The target is a glutaredoxin family protein from Actinomycetota.

Target sequence: MDVVDDVVDTREPEIVMYGADWCGDCLRAKSFLNERDIAFAYVDLVAHPEFMAAVMDRNQGARRIPVIVFPDGSHLTEPSNIDLAAKLDEMADAPGSP

Starting antibody Fv, with the heavy chain (HC) and light chain (LC) each numbered sequentially: VH: EVQLQQSGADLVKPGASVKLSCTASGFTFTRYVMHWVKQRPEQGLEWIGRINPRNGRTKYDPKFQGKATITTDTSSNTAYLQLSSLTSEDTAVYYCASHLILSNSTFQYWGQGTSVTVSS VL: DIQMTQSPASLSASVGETVTITCRASGNIGKYLAWYQQKQGKSPQLLVYSASKLADGVPSRFSGSGSGTQYSLKINSLQPEDFGSYYCQHDLTLPLTFGGGTKLEIK

This is the structural model for those sequences.
Amino acid sequence: MDVVDDVVDTREPEIVMYGADWCGDCLRAKSFLNERDIAFAYVDLVAHPEFMAAVMDRNQGARRIPVIVFPDGSHLTEPSNIDLAAKLDEMADAPGSP
Amino acid sequence: EVQLQQSGADLVKPGASVKLSCTASGFTFTRYVMHWVKQRPEQGLEWIGRINPRNGRTKYDPKFQGKATITTDTSSNTAYLQLSSLTSEDTAVYYCASHLILSNSTFQYWGQGTSVTVSS
Amino acid sequence: DIQMTQSPASLSASVGETVTITCRASGNIGKYLAWYQQKQGKSPQLLVYSASKLADGVPSRFSGSGSGTQYSLKINSLQPEDFGSYYCQHDLTLPLTFGGGTKLEIK
Repeated sequence: MDVVDDVVDTREPEIVMYGADWCGDCLRAKSFLNERDIAFAYVDLVAHPEFMAAVMDRNQGARRIPVIVFPDGSHLTEPSNIDLAAKLDEMADAPGSP
Repeated sequence: EVQLQQSGADLVKPGASVKLSCTASGFTFTRYVMHWVKQRPEQGLEWIGRINPRNGRTKYDPKFQGKATITTDTSSNTAYLQLSSLTSEDTAVYYCASHLILSNSTFQYWGQGTSVTVSS
Repeated sequence: DIQMTQSPASLSASVGETVTITCRASGNIGKYLAWYQQKQGKSPQLLVYSASKLADGVPSRFSGSGSGTQYSLKINSLQPEDFGSYYCQHDLTLPLTFGGGTKLEIK
């Protein structure tokens, strides 16, 4: 069975990262996703403090950042680069992945 | 059959620039990340940088920032490595290597290598 | 940046022997490690990815193992075609870095 040779260039929704520029783990996580050409929406909590409730809801009331929400509805809080790599590998193997 | 065909050997003078090419066939060029790797005699392998041909984004090892420029021409399925301000340290074999976008950065496919010799 | 320290730098062994090459990362890279073989005058070829998965067409006498910071490539029942150089490489973060290489010579 031949695979279609053309790459479908679609913008995929998608990973959402909640963070702040003062947060070193946020900058590291951004850099990691960018290194792997992973598209994500970034929610700057300094500019948009109304979204802090979404962060806290995922963290049992704690203001822990970054929080990264994945298309399957799951999230990671303060993930390491290995945690991120493992999650991305899991998504690449899932049915219906691009 | 997947092939990465590199340009031929170059003998160049110090201070000059050189532009190496790597032409892909047998796969959809924009689905693969193209990397460049340097190998000096008895020195092993050094990663130079990479380009995603779909969006043109590049990343470089800091040691090659300012030395190396990676570009692509998607109409010809070709990646390029330009090396500037050549010195004897740039004498090496240069490989292109690739893997699928979104996969691990492990190099499934390699070009045959291009020898660059910098001599006065 | 993550540095890879590979040992030994050179190794001589007879056909039929089992050899092990090791690679140490300066930080935790999980399973994000590959092994390459380079025969003299040729391009590197992928042997192992994700620390332990064999690339297509690689004989089962090759096996990779390890996690964290310590990794090994084992070659059972060494064959004449196995001589050459071997390199580990991490692929967790940029820059990608290679071990210094192991030159395997067959007695």

All the structures and binding effects described here come from computation, and none from experiment.

## Mutant 1: HC 103 and 105

With HC S103R and S105R, predicted binding is improved over the starting design. Neither CDR-H3 serine holds a steady contact, whereas HC R103 lies against target A92 and hydrogen bonds to its backbone. HC R105 rests against target R36, despite their like charges, and LC L92 picks up target F32. Longer reach probably helps, though the two arginines cannot be credited separately. This becomes the running best.

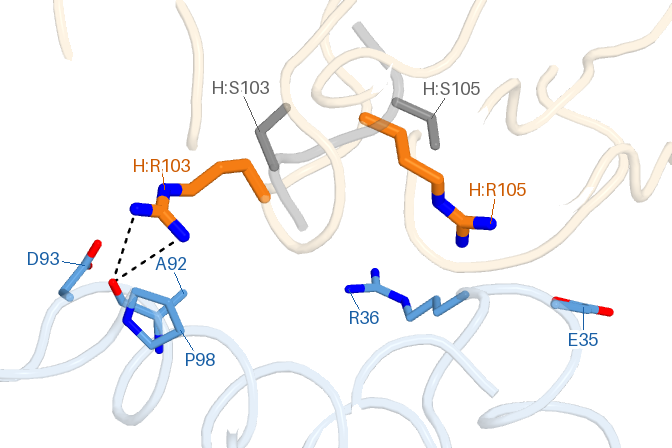
HC S103R and S105R near target E35, R36, A92, D93 and P98, with old side chains gray, new ones orange and target residues blue. Dashes in these pictures mark polar contacts in a single prediction; only those that persist from model to model count as bonds in the text.

## Mutant 2: HC 59 and 105, LC 30

HC K59S, HC R105T and LC G30R together score far below the running best. The model cannot place this binder reliably, so its contacts are unknown. Shortening HC 105 may give up the contact with target R36, and an arginine may crowd the spot where LC G30 only brushes target I82. HC K59 has no steady contact to lose.

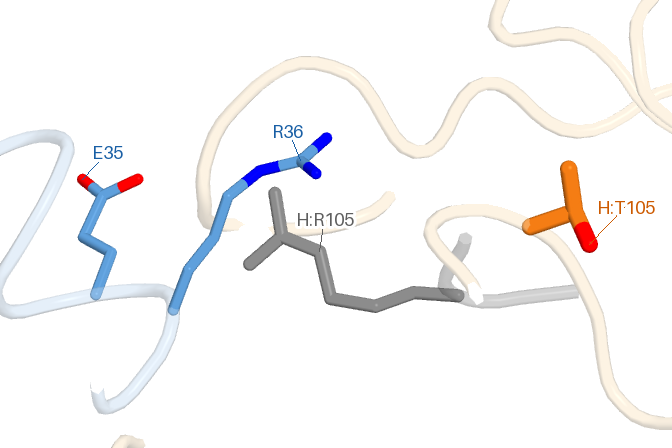
HC R105T by target E35 and R36, with the mutant overlaid on the earlier design's pose.

## Mutant 3: HC 54, LC 91

Pairing HC R54S with LC D91T leaves predicted binding essentially unchanged. HC 54 makes no steady contact in either form. LC 91 hydrogen bonds to target R36 through its own backbone, which threonine does as well as aspartate. HC N55 gains a hydrogen bond to target D37 and LC L92 meets target N81, with no evident benefit. Neither swap is kept.

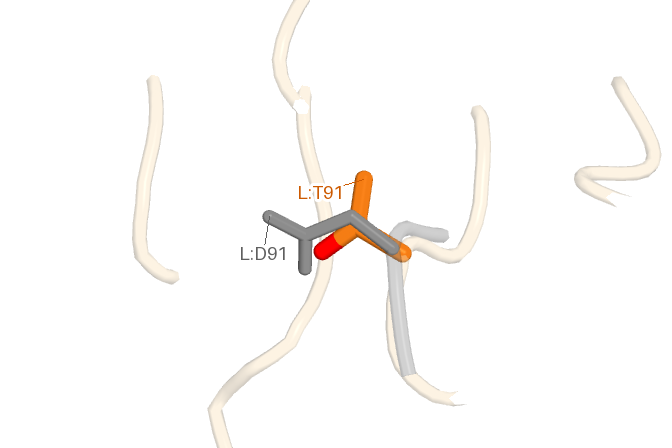
LC D91T, with no target residue near enough to be drawn.

## Mutant 4: HC 54 and 101, LC 96

The mutant carrying HC R54S, HC I101K and LC L96Y comes out ahead in the prediction. None of these positions contacts the target steadily, before or after. Elsewhere, HC R103 gains a salt bridge to target D93, while HC N52 stops packing against target D37. The swaps may act indirectly by settling the loops, but the contacts do not say which matters. All three enter the running best.

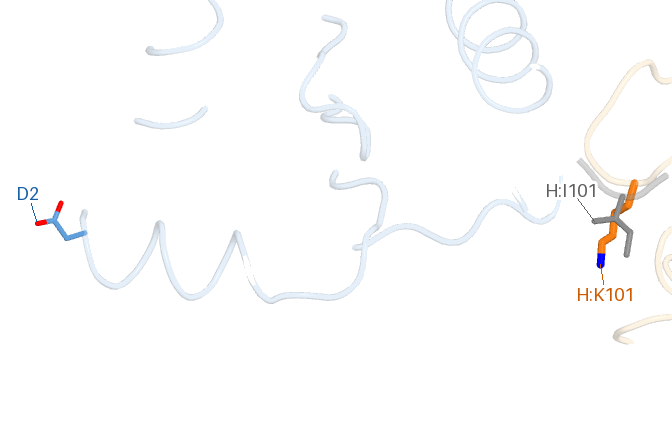
HC I101K, shown with target D2.

## Mutant 5: HC 57, LC 32

Combining HC R57N with LC Y32S gives a design that is inferior by the score. HC R57 forms a salt bridge with target D37, which asparagine only grazes. LC Y32 lies along a target helix, against A85 and D89, hydrogen bonding to D89 and to the backbone of A85 and A86. Serine keeps just a faint contact with target A85. HC N52 packs against target D37 again, but apparently little else replaces what is lost.

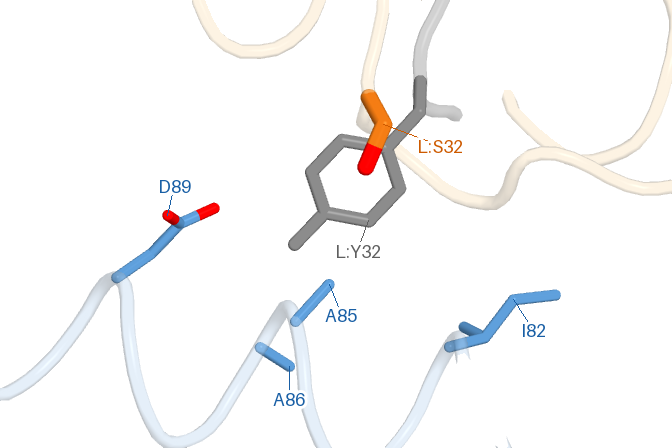
LC Y32S beside target I82, A85, A86 and D89.

## Mutant 6: LC 32, 91 and 94

LC Y32S, D91T and L94P, taken together, underperform the running best in silico. The tyrosine's helix contacts go, while LC T91 preserves the backbone bond to target R36. LC P94 still sits against target E35 but loses the backbone hydrogen bond to it, as expected of a residue with no amide hydrogen. LC K53 also replaces HC R103 as the salt bridge partner of target D93. Either the serine or the proline could account for the drop.

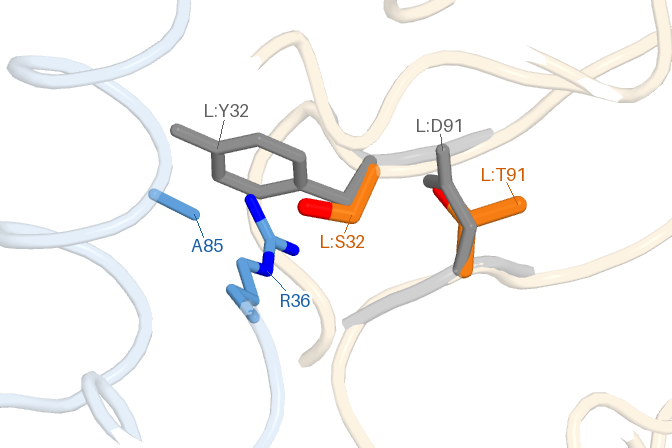
LC Y32S and D91T with target R36 and A85, the old binder overlaid on the new pose.

## Mutant 7: HC 55, LC 94

After HC N55Y and LC L94T, predicted binding is reduced. HC 55 trades a glancing contact with target D37 for one with target R11. LC T94 retains the leucine's backbone bond and packing at target E35 and adds another hydrogen bond to it, as does LC T93. The contacts do not explain the decline, although hydrogen bonds to an exposed glutamate often gain little over those that water provides.

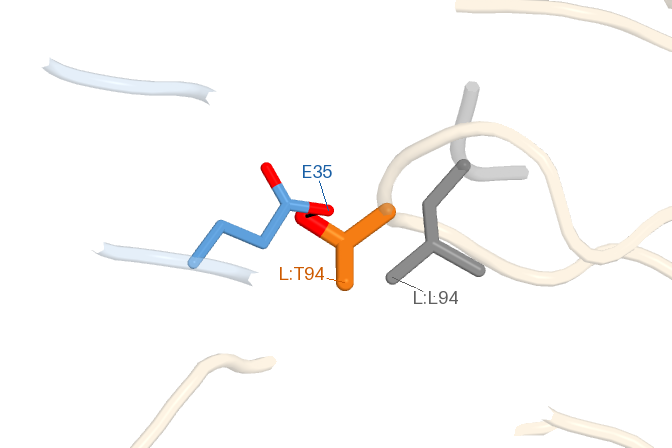
LC L94T next to target E35.

## Mutant 8: HC 57, LC 32 and 92

HC R57K, LC Y32R and LC L92F come out far behind in the prediction, and no dependable complex emerges. The swaps affect the salt bridge to target D37, the tyrosine's helix contacts and the fit of LC L92 against target N81 and I82. That leucine also bonds to target R36 through its backbone, so a rigid ring there could disturb both helices. The blame cannot be assigned to one swap.

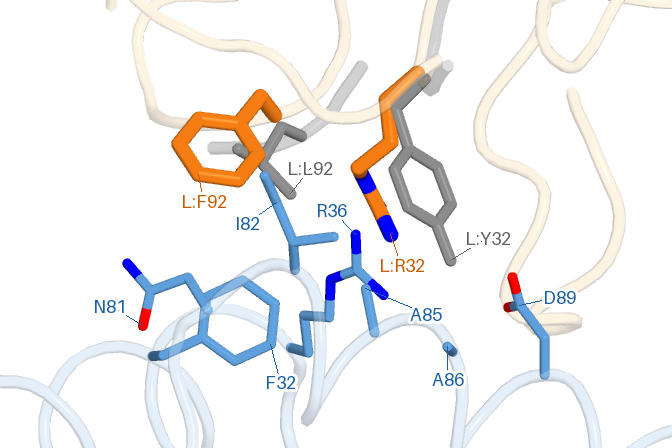
LC L92F and Y32R among target F32, R36, N81, I82, A85, A86 and D89, with the mutant overlaid on the earlier design's pose.

## Mutant 9: HC 105, LC 28 and 92

The set HC R105W, LC N28F and LC L92W is greatly inferior by the score. Its placement is too uncertain to interpret. In the running best, HC R105 meets target R36, while LC N28 and L92 both touch target I82. Two aromatic rings around that isoleucine may be more than the site can accommodate.

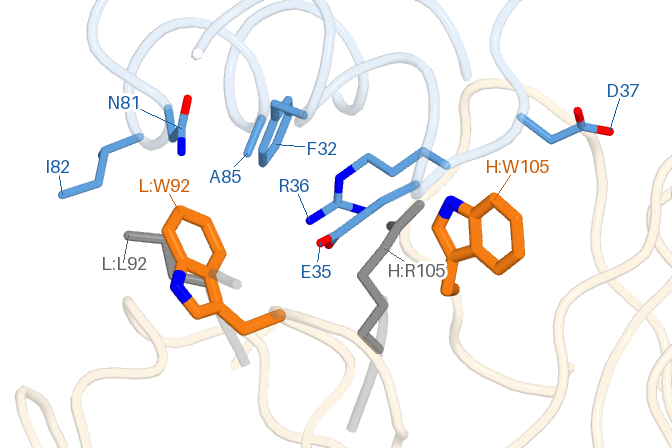
LC L92W and HC R105W with target F32, E35, R36, D37, N81, I82 and A85.

## Mutant 10: LC 29 and 94

LC I29M with LC L94K scores far below the running best. Methionine skims target I82 just as isoleucine does. Lysine keeps the backbone bond and packing at target E35, but forms no salt bridge despite the opposite charge. These unchanged contacts leave the large drop unexplained.

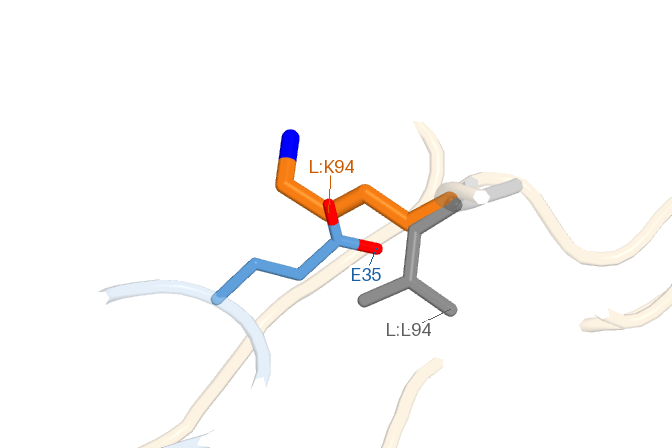
LC L94K alongside target E35.

## Mutant 11: HC 57 and 103, LC 91

With HC R57K, HC R103T and LC D91S, the design underperforms in silico. Lysine preserves the charge at HC 57 yet loses the salt bridge to target D37. HC T103, presumably too short, gives up all the arginine's contacts with target A92 and D93. LC S91 maintains the backbone bond to target R36, which points toward the HC swaps. A new bond from HC R105 to the backbone of target R36 does not appear to compensate.

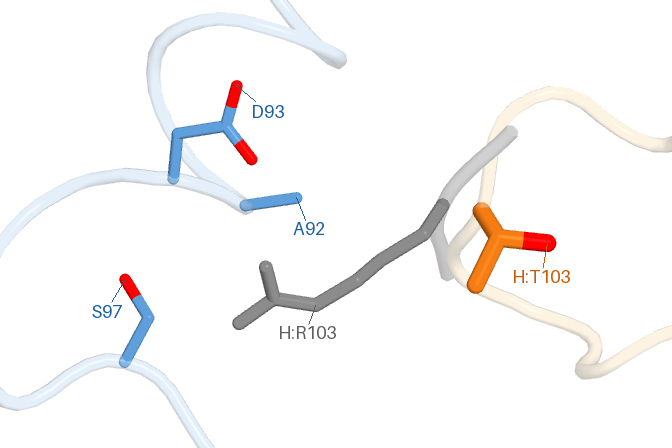
HC R103T near target A92, D93 and S97.

## Mutant 12: LC 32, 91 and 93

For LC Y32K, D91S and T93D, predicted binding is sharply reduced, and the model settles on no trustworthy arrangement. LC T93 normally rests against target F32, so aspartate would put a negative charge beside an aromatic ring and near target E35. Lysine might also fit the helix less well than LC Y32. LC D91S is a weaker suspect, having kept its bond in mutant 11.

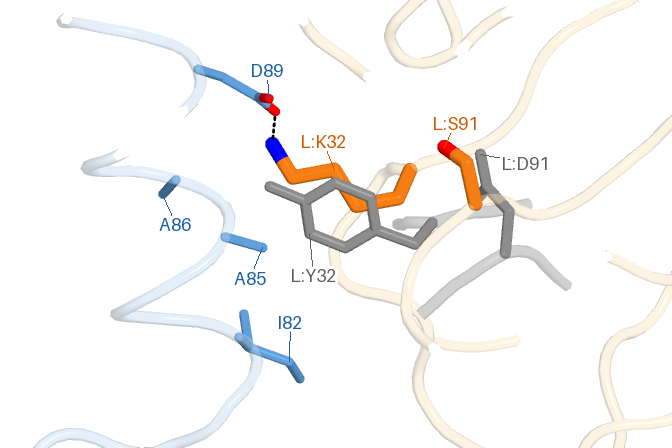
LC Y32K and D91S with target I82, A85, A86 and D89.

## Mutant 13: LC 28 and 92

The two valine swaps, LC N28V and L92V, come out far behind in the prediction. How this mutant would dock is unclear. Both original residues contact target I82, and LC L92 also reaches target N81. Valine is shorter than leucine and branches next to the backbone, so it may underfill that space or strain the backbone bond to target R36.

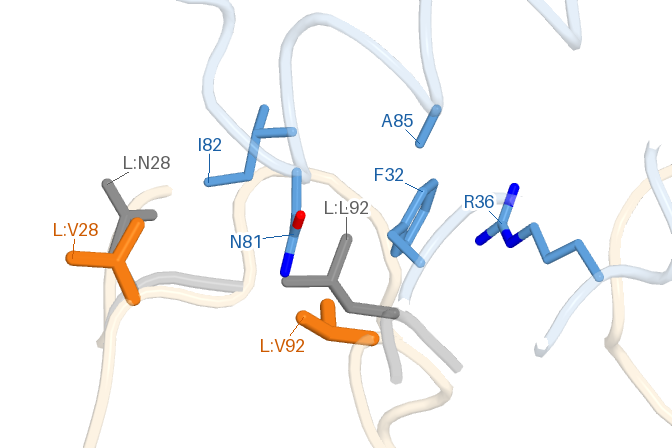
LC L92V and N28V near target F32, R36, N81, I82 and A85, with the mutant overlaid on the earlier design's pose.

## Mutant 14: HC 57 and 103, LC 28

HC R57S, HC R103L and LC N28V score below the running best. HC S57 has only a slight touch on target D37 in place of the salt bridge. HC L103 still leans on target A92 but can neither hydrogen bond to it nor pair with target D93. LC V28 maintains contact with target I82, suggesting that LC L92V was the more disruptive swap in mutant 13.

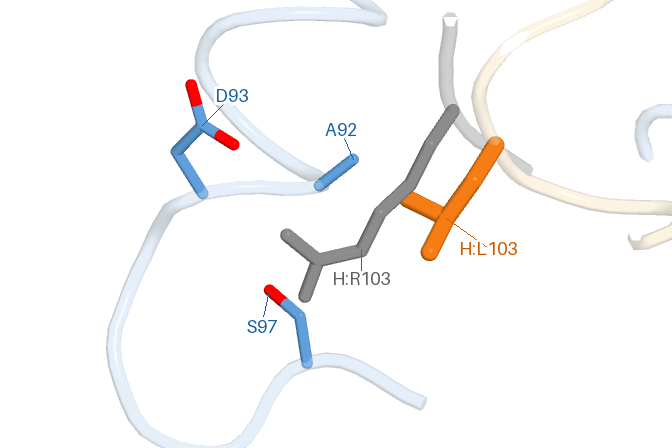
HC R103L beside target A92, D93 and S97.

## Mutant 15: HC 55, LC 93

Introducing HC N55Q and LC T93R makes the design markedly inferior by the score, with no reliable binding mode. HC N55 is only marginally in contact with target D37, whereas LC T93 fits against target F32. A long, charged arginine in the threonine's place is the likelier problem, though it is not tested alone.

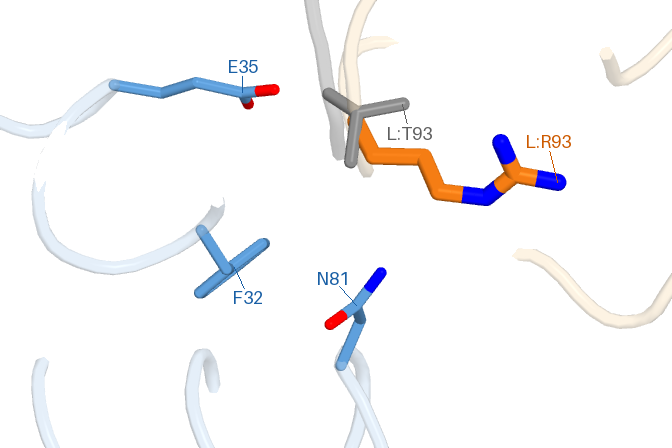
LC T93R with target F32, E35 and N81.

## Mutant 16: HC 57 and 106, LC 32

HC R57N, HC T106G and LC Y32S together outperform the running best in silico. As in mutant 5, the HC 57 salt bridge and the tyrosine's helix contacts disappear. The only sequence difference from that mutant is HC T106G, so the glycine accounts for the reversal in this background, although neither it nor the threonine contacts the target steadily.

Glycine plausibly lets CDR-H3 rearrange. HC K101 now forms a salt bridge with target D37, and HC S54 hydrogen bonds to that aspartate as HC N52 lets go. HC N104 lies against target R36, and HC R105 escapes that like charge to pair with target D89 and D93. HC R103 releases target D93 and bonds to the backbone of target A92, S97 and P98. All three swaps are kept.

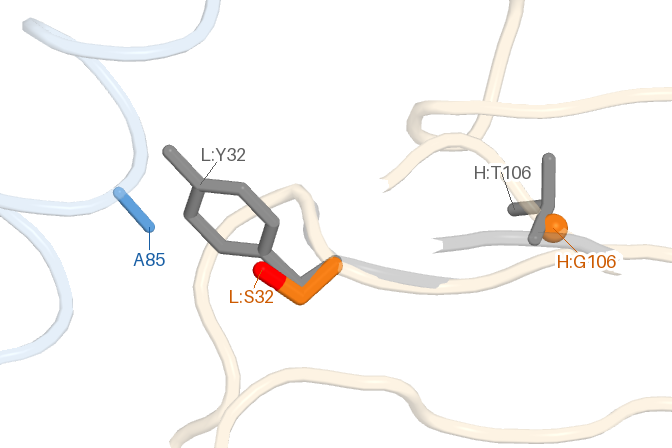
LC Y32S and HC T106G with target A85, the old binder overlaid on the new pose.

## The final design

Mutant 16 is the overall best, scoring far above the start with a confidently modelled interface. It carries HC R54S, R57N, I101K, S103R, S105R and T106G, plus LC Y32S and L96Y.

Final sequence: VH: EVQLQQSGADLVKPGASVKLSCTASGFTFTRYVMHWVKQRPEQGLEWIGRINPSNGNTKYDPKFQGKATITTDTSSNTAYLQLSSLTSEDTAVYYCASHLKLRNRGFQYWGQGTSVTVSS VL: DIQMTQSPASLSASVGETVTITCRASGNIGKSLAWYQQKQGKSPQLLVYSASKLADGVPSRFSGSGSGTQYSLKINSLQPEDFGSYYCQHDLTLPYTFGGGTKLEIK

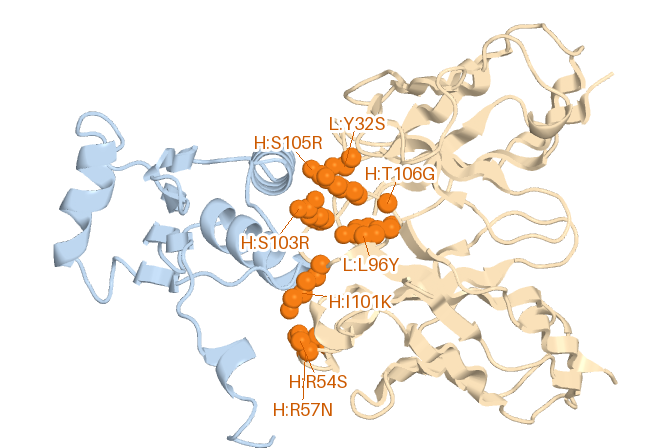
The whole final complex, with the target pale blue, the binder pale orange and side chains that differ from the start as orange spheres.

## What this target wants

The predictions favor long, positive side chains facing the target's acidic residues. HC R105 and LC K53 pair with target D89 and D93, while LC S50 hydrogen bonds to D89. HC K101 serves target D37, helped by the small polar HC S54 and N55. HC R103 reaches the target backbone at A92 and in the tail, and HC R50 reaches it at E35. Glycine at HC 106 appears to permit this arrangement. Without it, every mutant replacing HC R57 or LC Y32 falls behind.

On CDR-L3, the predictions favor keeping the original fit. The backbones of LC 91 and 92 bond to target R36, and that of LC 94 to target E35. Leucine is preferred at LC 92, joining LC N28 against target I82, and also at LC 94, with a compact threonine at LC 93 against target F32. LC 91 seems more tolerant of small polar side chains.

Judging from swaps made in combination, the choices to avoid are aromatic rings or valine at LC 92, a charge at LC 93, proline, threonine or lysine at LC 94, and a shorter, neutral side chain at HC 103.